The target is the CRISPR-associated endoribonuclease Cas2 from Negativicutes, possibly one domain of it: MKKFIVLIIYDIVDNKIRLKMVKCLERYGVRVQKSAFEALLNRKQYDAMIRQCSRLINPNIDSLRIYILDDLVKIYTWGIGERKEQDCVIL

The starting binder is a 123-residue nanobody: QVQLVETGGGLVQAGGSLRLSCVASGGTFELLTVGWFRQAPGKERDFVAGINLLSGNTYYQDSVKGRFTISRDNAKNTVYLQMNSLKPEDTAVYYCKALALPLDEGGGVEYVWGRGTLVTVSS

Predicted starting complex, target first:
Amino acid sequence: MKKFIVLIIYDIVDNKIRLKMVKCLERYGVRVQKSAFEALLNRKQYDAMIRQCSRLINPNIDSLRIYILDDLVKIYTWGIGERKEQDCVIL
Amino acid sequence: QVQLVETGGGLVQAGGSLRLSCVASGGTFELLTVGWFRQAPGKERDFVAGINLLSGNTYYQDSVKGRFTISRDNAKNTVYLQMNSLKPEDTAVYYCKALALPLDEGGGVEYVWGRGTLVTVSS
């Protein structure tokens, strides 16, 4: 099965539900920002993650945003991160 | 791909009732959440009621609590909004929005909007 990179961004209002979201997403990927995860998933894993995470959503006040990234995307990071450091021109 | 169609809108007197339906079709899919939104002329689209179909939880804007009820019929891929005790300020185009997981290959999870149905509440 082909794997693809998924960026998951969420805004969950309730603290207890937010902690459950973190625990759910940790089974699939790594936390890259306070409310953002990256995961490398096949379609079966992606579907399972979506079902588990979406159970937590209050559609009135919470949001879940998912980007499926292709192979050609370039990612740059500063500070602490999960990716290898890249040479960057700051100026 | 998944399509949503709203029905049940119309003209009704204040104090009356309407039931809106949101019917999902188009392929093999699982609905994850469904929400009703409304847009009055010159206003932004606003949340009315929602249901998380996996947990069964329902959610309502404060102004409609006790008057509106969201429910579902999983056998028909349909979500309903029962609107009772309607007021002129409920006049708007009502849209349903779903988070859907297509089960056929090639689709990711998608938010889908319906085309809307007009509800007019007269004095």

The site on Cas2 runs from a helical stretch (Arg43 to Leu56) through a loop (Ile57 to Asp62) into a strand (Ser63 to Ile68). Numbering is sequential along each chain, not by an antibody scheme. All structures and binding effects here are computed, and none is measured.

At the outset, the binder's Glu30 in CDR1 forms a salt bridge with target Arg51. CDR2 meets the helix end and loop, while CDR3 reaches target Arg43, Tyr46, Ile50 and Arg51. Each step makes two swaps in the parent sequence, meaning the best design so far. Swaps are always in the binder.

What happens with S55D in CDR2 and G108E in CDR3? The pair is expected to hurt badly. In the parent sequence, Ser55 just grazes target Arg55 and Gly108 grazes target Tyr46; the variant has no reliable placement on Cas2. Acids might seem suited to this arginine-rich site, but glutamate adds bulk and restricts the backbone where glycine does neither. Both swaps are dropped.

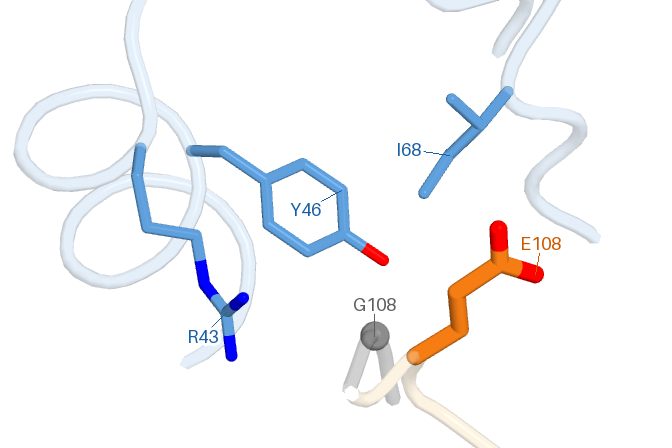
G108E is shown near target Arg43, Tyr46 and Ile68, with the old side chain gray, the new one orange and target residues blue. The close-ups each come from a single predicted structure, whose polar contacts are dashed; only those that persist from model to model count as bonds in the text.

How does the binder fare with N52E in CDR2 and L101T in CDR3? This is computed to be strongly unfavorable, leaving the binding geometry uncertain and the parent sequence in place. Asn52 normally hydrogen-bonds to the backbone of target Ser54, Arg55 and Ile57, and Leu101 rests against target Arg51. Carbonyls at a helix end favor hydrogen-bond donors, so replacing an amide with a carboxylate is a plausible cause, though threonine's shorter reach may also matter.

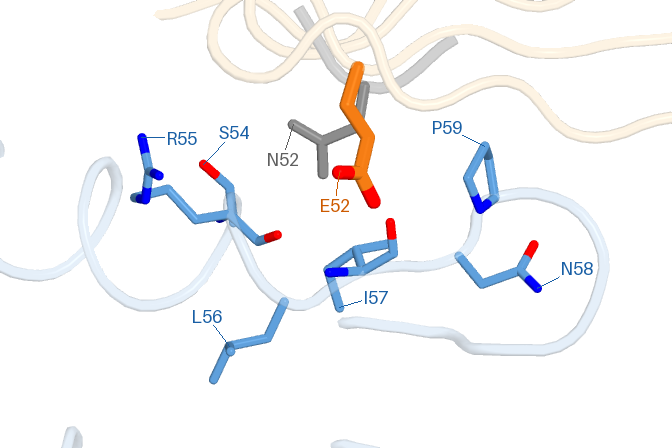
N52E is overlaid on the earlier design's pose, beside target residues Ser54 through Pro59.

What about Y59N in CDR2 with L99I in CDR3? The prediction is that they are very harmful, and neither is kept. Tyr59 lies against target Asn58 and Pro59, while Leu99 has no lasting contact. The variant cannot be positioned with confidence. Losing a ring that stacks well on proline could contribute, as could isoleucine's branching near the base of CDR3.

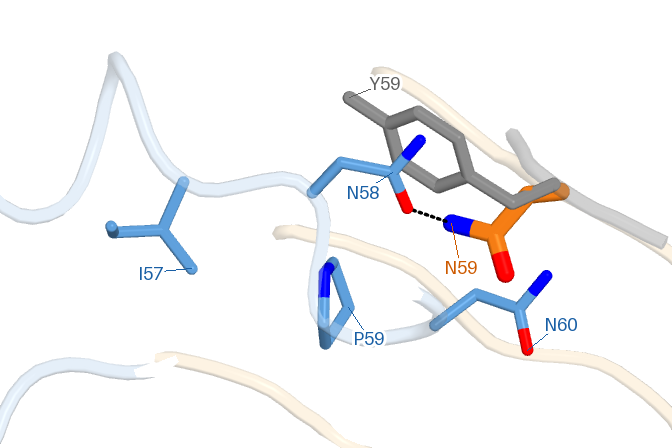
Y59N is shown with target Ile57, Asn58, Pro59 and Asn60.

What do N57K in CDR2 and L101H in CDR3 do? They are expected to help, and both enter the parent sequence. Where Leu101 leans on target Arg51, His101 sits against target Asp47 and Ile50, perhaps because a flat, polar ring suits neighboring acidic and oily groups. The binder's Leu32 also gains contact with target Ile50, while Val109 loses a backbone hydrogen bond to target Tyr46. Position 57 makes no persistent contact either way, but its contribution cannot be separated out.

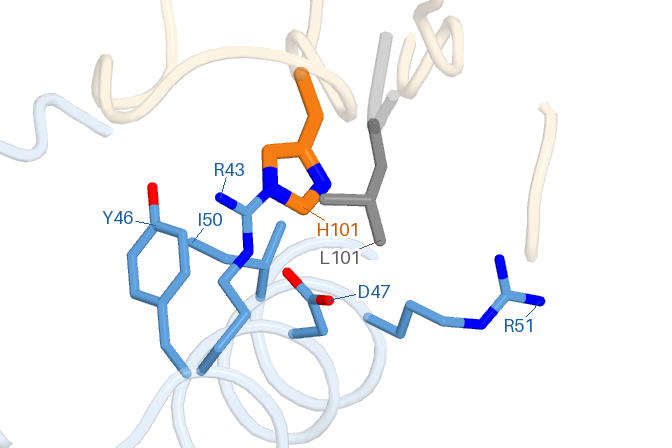
L101H is shown among target Arg43, Tyr46, Asp47, Ile50 and Arg51.

How do H101F and E105P, both in CDR3, turn out? They are computed to be highly unfavorable and are discarded, with no dependable model of the complex. Phenylalanine offers a ring but no polar atoms for target Asp47. Proline stiffens the loop just where the backbone of Glu105 hydrogen-bonds to target Arg43. Either could be responsible.

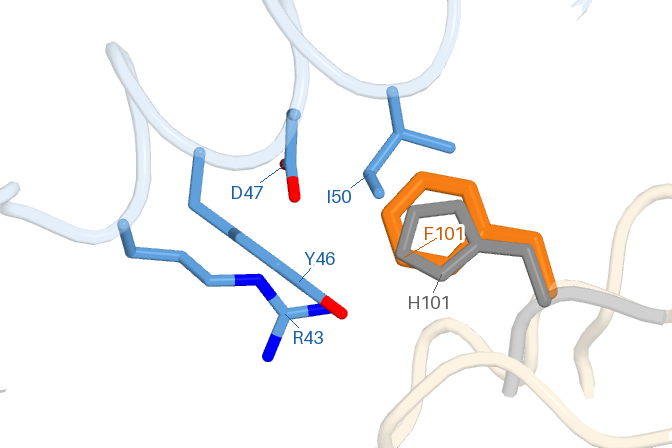
H101F is shown beside target Arg43, Tyr46, Asp47 and Ile50.

What follows from I51F in CDR2 and H101D in CDR3? The pair is expected to hurt severely, and the parent sequence stands. Ile51 only brushes target Pro59, whereas His101 fits against target Asp47 and Ile50. The new contacts are unknown, but aspartate would bring like charges together, and a larger residue at 51 might distort CDR2.

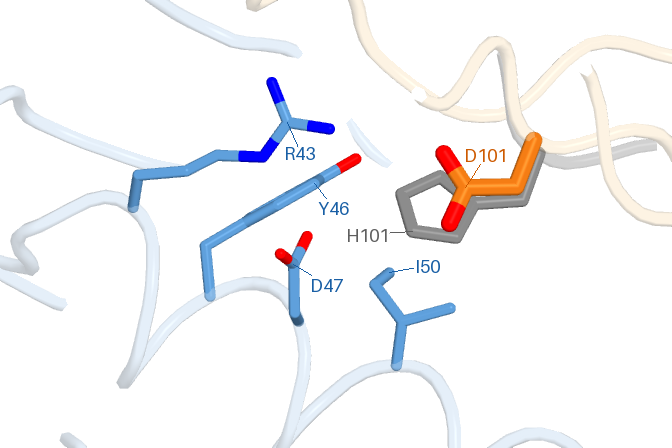
H101D is shown with target Arg43, Tyr46, Asp47 and Ile50.

What is the effect of I51L in CDR2 with Y111R in CDR3? It is predicted to be harmful, so neither swap stays. Leu51 brushes target Pro59 just as isoleucine does. Tyr111 hydrogen-bonds to the backbone of target Leu64, but Arg111 finds no stable partner. Glu105 also loses its backbone bond to target Arg43, although Leu54 gains contact with target Ser54. Weaker anchoring of CDR3 is a reasonable explanation.

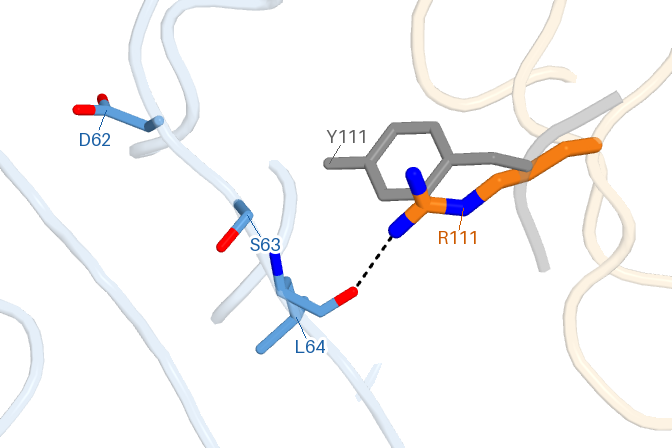
Y111R is shown next to target Asp62, Ser63 and Leu64.

How about Y59D in CDR2 together with G106S in CDR3? These are predicted to be harmless, with no clear gain, and are not carried forward. Asp59 trades tyrosine's packing for hydrogen bonds to target Asn58 and Asn60, suggesting that polar contacts can compensate on this loop. Ser106, like glycine, only skims target Arg43 and Ile68, and Leu54 again picks up target Ser54.

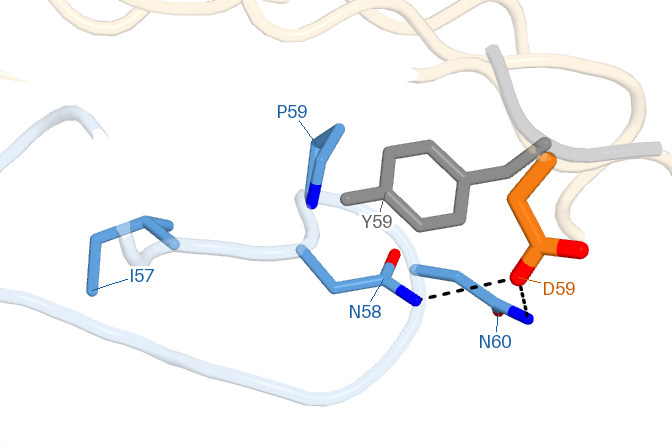
Y59D is shown against the target loop from Ile57 to Asn60.

Where do G50E in CDR2 and Y111N in CDR3 lead? The result is computed to be strongly unfavorable, with no trustworthy binding arrangement, and both are set aside. Gly50 sits at the margin of target Pro59, where glutamate may not fit. Asparagine is probably too short to reproduce the bond from Tyr111 to the backbone of target Leu64.

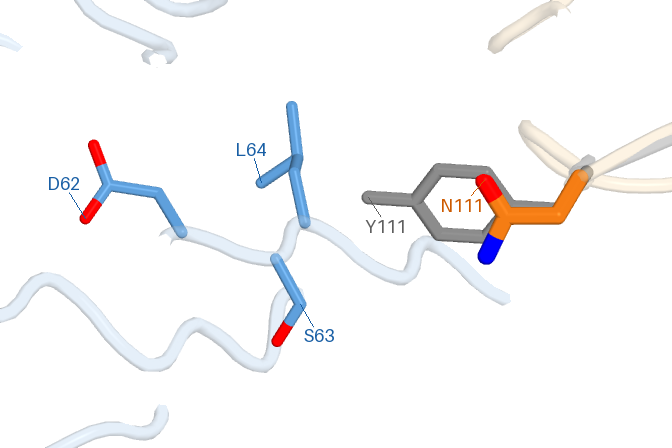
Y111N is overlaid on the earlier design's pose, near target Asp62, Ser63 and Leu64.

What comes of T33D in CDR1 and I51M in CDR2? They are expected to hurt greatly and are not retained. Thr33 nestles against target Ile57 and Pro59, nonpolar neighbors that would offer a carboxylate little in return for its lost water. Ile51 has only a glancing contact with that proline. With the variant's placement unresolved, neither swap can be singled out.

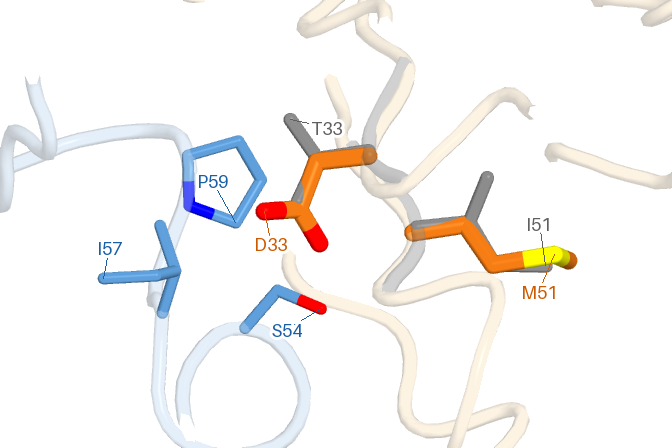
T33D and I51M are overlaid on the earlier design's pose, with target Ser54, Ile57 and Pro59.

How does the design respond to L54I in CDR2 and A100V in CDR3? The pair is predicted to be helpful and joins the parent sequence. Leu54 touches target Arg51 and Arg55, with a backbone hydrogen bond to the latter; Ile54 keeps only the packing on target Arg55. Position 100 stays clear of Cas2, but its neighbor Leu99 now meets target Leu64. The branched valine may help shape CDR3, though the contacts alone do not explain the gain.

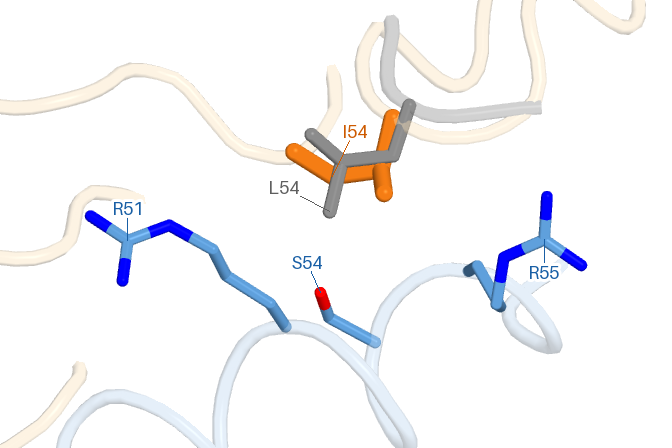
L54I is shown beside target Arg51, Ser54 and Arg55.

What if CDR2 takes both S55V and Y59I? This is computed to be very unfavorable, and the parent sequence is unchanged. Val55 lies against target Arg55, as Ser55 now does. Ile59 keeps tyrosine's contact with target Asn58 but loses target Pro59, and lacks aspartate's ability to compensate with hydrogen bonds. That may contribute, but so small a change in contacts hardly accounts for so large a decline.

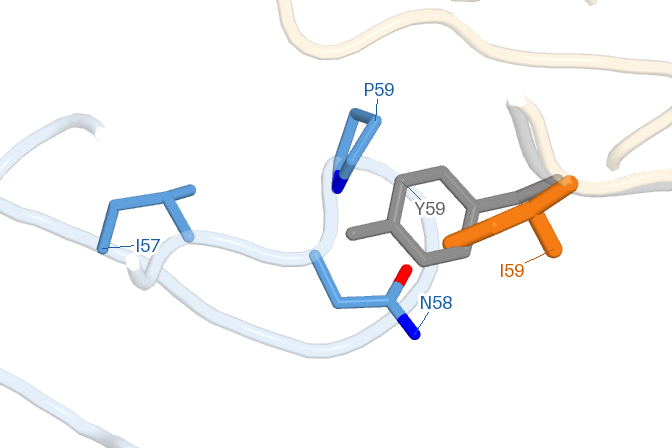
Y59I is shown with target Ile57, Asn58 and Pro59.

What results from N52P in CDR2 and Y111L in CDR3? They are predicted to be severely harmful, yield no convincing docked structure, and are dropped. Proline cannot supply the hydrogen bonds that Asn52 makes to the target's helix end. Leucine lacks the hydroxyl of Tyr111, which by now rests on target Ser63 while bonding to the backbone of target Leu64. Two polar anchors are probably lost at once.

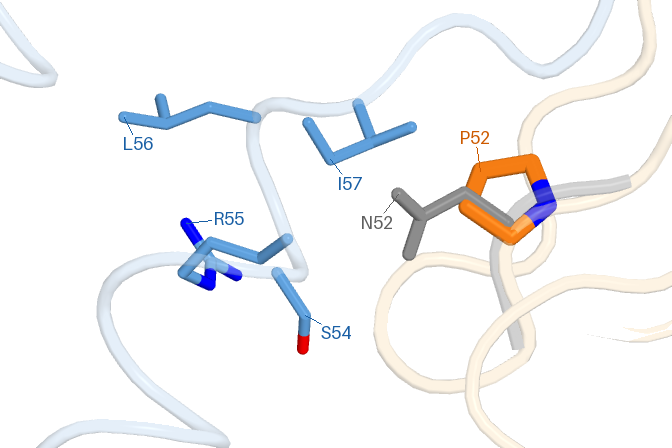
N52P is overlaid on the earlier design's pose, beside target Ser54, Arg55, Leu56 and Ile57.

How do the adjacent CDR3 swaps E105P and G106R fare? They are expected to help and become part of the parent sequence. Gly106 only skims target Arg43 and Ile68, whereas Arg106 packs against target Arg43 and Tyr46. Arginine's long chain and flat tip may repay the cost of bringing two positive charges close. Thr33 loses target Pro59, and His101 loses a hydrogen bond to target Asp47.

Neither Glu105 nor Pro105 holds a steady contact in this background, though proline may brace the loop. Its acceptance here casts suspicion on phenylalanine in the earlier H101F and E105P step, but the parent sequences differ.

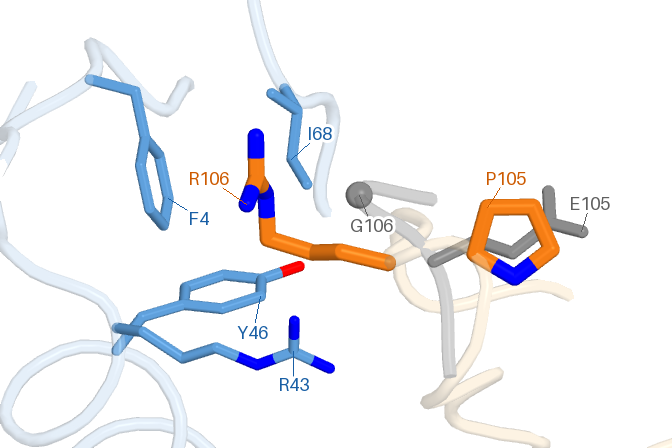
G106R and E105P are shown with target Phe4, Arg43, Tyr46 and Ile68.

What about E30W in CDR1 alongside Y59T in CDR2? The combination is expected to hurt badly and is left behind, its position on Cas2 uncertain. Tryptophan cannot form the salt bridge that Glu30 makes with target Arg51, and threonine offers less surface than tyrosine to target Asn58 and Pro59. Either loss could matter.

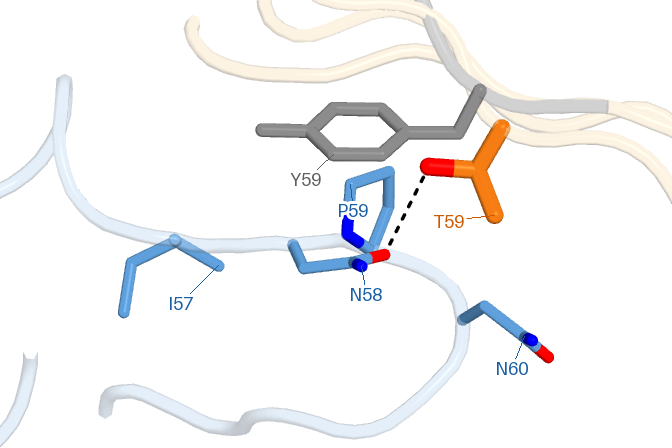
Y59T is shown near target Ile57, Asn58, Pro59 and Asn60.

What happens with T58L in CDR2 and D104S in CDR3? The pair is computed to be unfavorable and is not kept. Neither original residue holds on to the target, nor does Leu58. Ser104 gains a backbone hydrogen bond to target Arg43, and His101 regains its bond to target Asp47. However, His101 loses its packing on target Tyr46, and Arg106 leaves target Arg43. The lost packing may outweigh both the new bonds and the relief of charge repulsion.

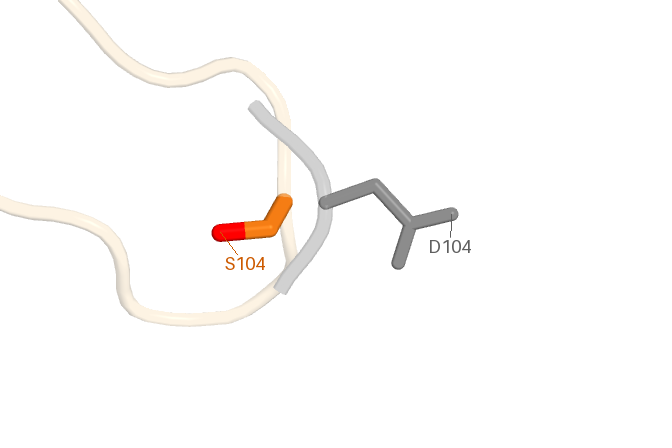
D104S is shown with no target residue close enough to be drawn.

The best design overall carries L54I, N57K, A100V, L101H, E105P and G106R. It is predicted to be far better than the start, with a confidently modelled interface: QVQLVETGGGLVQAGGSLRLSCVASGGTFELLTVGWFRQAPGKERDFVAGINLISGKTYYQDSVKGRFTISRDNAKNTVYLQMNSLKPEDTAVYYCKALVHPLDPRGGVEYVWGRGTLVTVSS

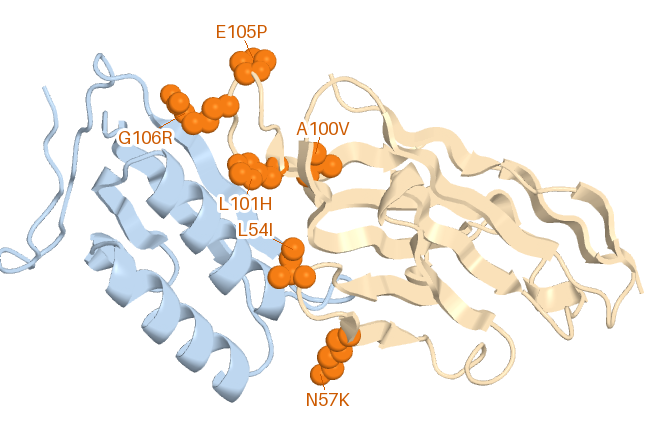
The final complex shows the target in pale blue, the binder in pale orange and the side chains that differ from the start as orange spheres.

What does this target want from a binder? Since swaps always come in pairs, preferences at single positions are inferences. Along the helix, the predictions favor an acid at binder position 30 for target Arg51, a polar ring at 101 against target Tyr46 and Ile50, and arginine at 106 over target Arg43 and Tyr46. Leu32 and Val109 add nonpolar cover for target Ile50.

At the helix end, they favor the amide of Asn52 for backbone hydrogen bonds, with Ile54 and Ser55 against target Arg55. The loop takes Thr33 on target Ile57, framework Phe47 on target Asn60, and tyrosine at 59, where aspartate appears tolerated. Along the strand, Leu99 meets target Leu64, Val109 pairs backbones with target Ile66, and Tyr111 bonds to the backbone of target Leu64.

The predictions argue against replacing Asn52 or Tyr111, putting glutamate in place of Gly50 or Gly108, and placing aspartate at 33 or 101. Across this site, shape and backbone hydrogen bonds appear to be better guides than charge alone.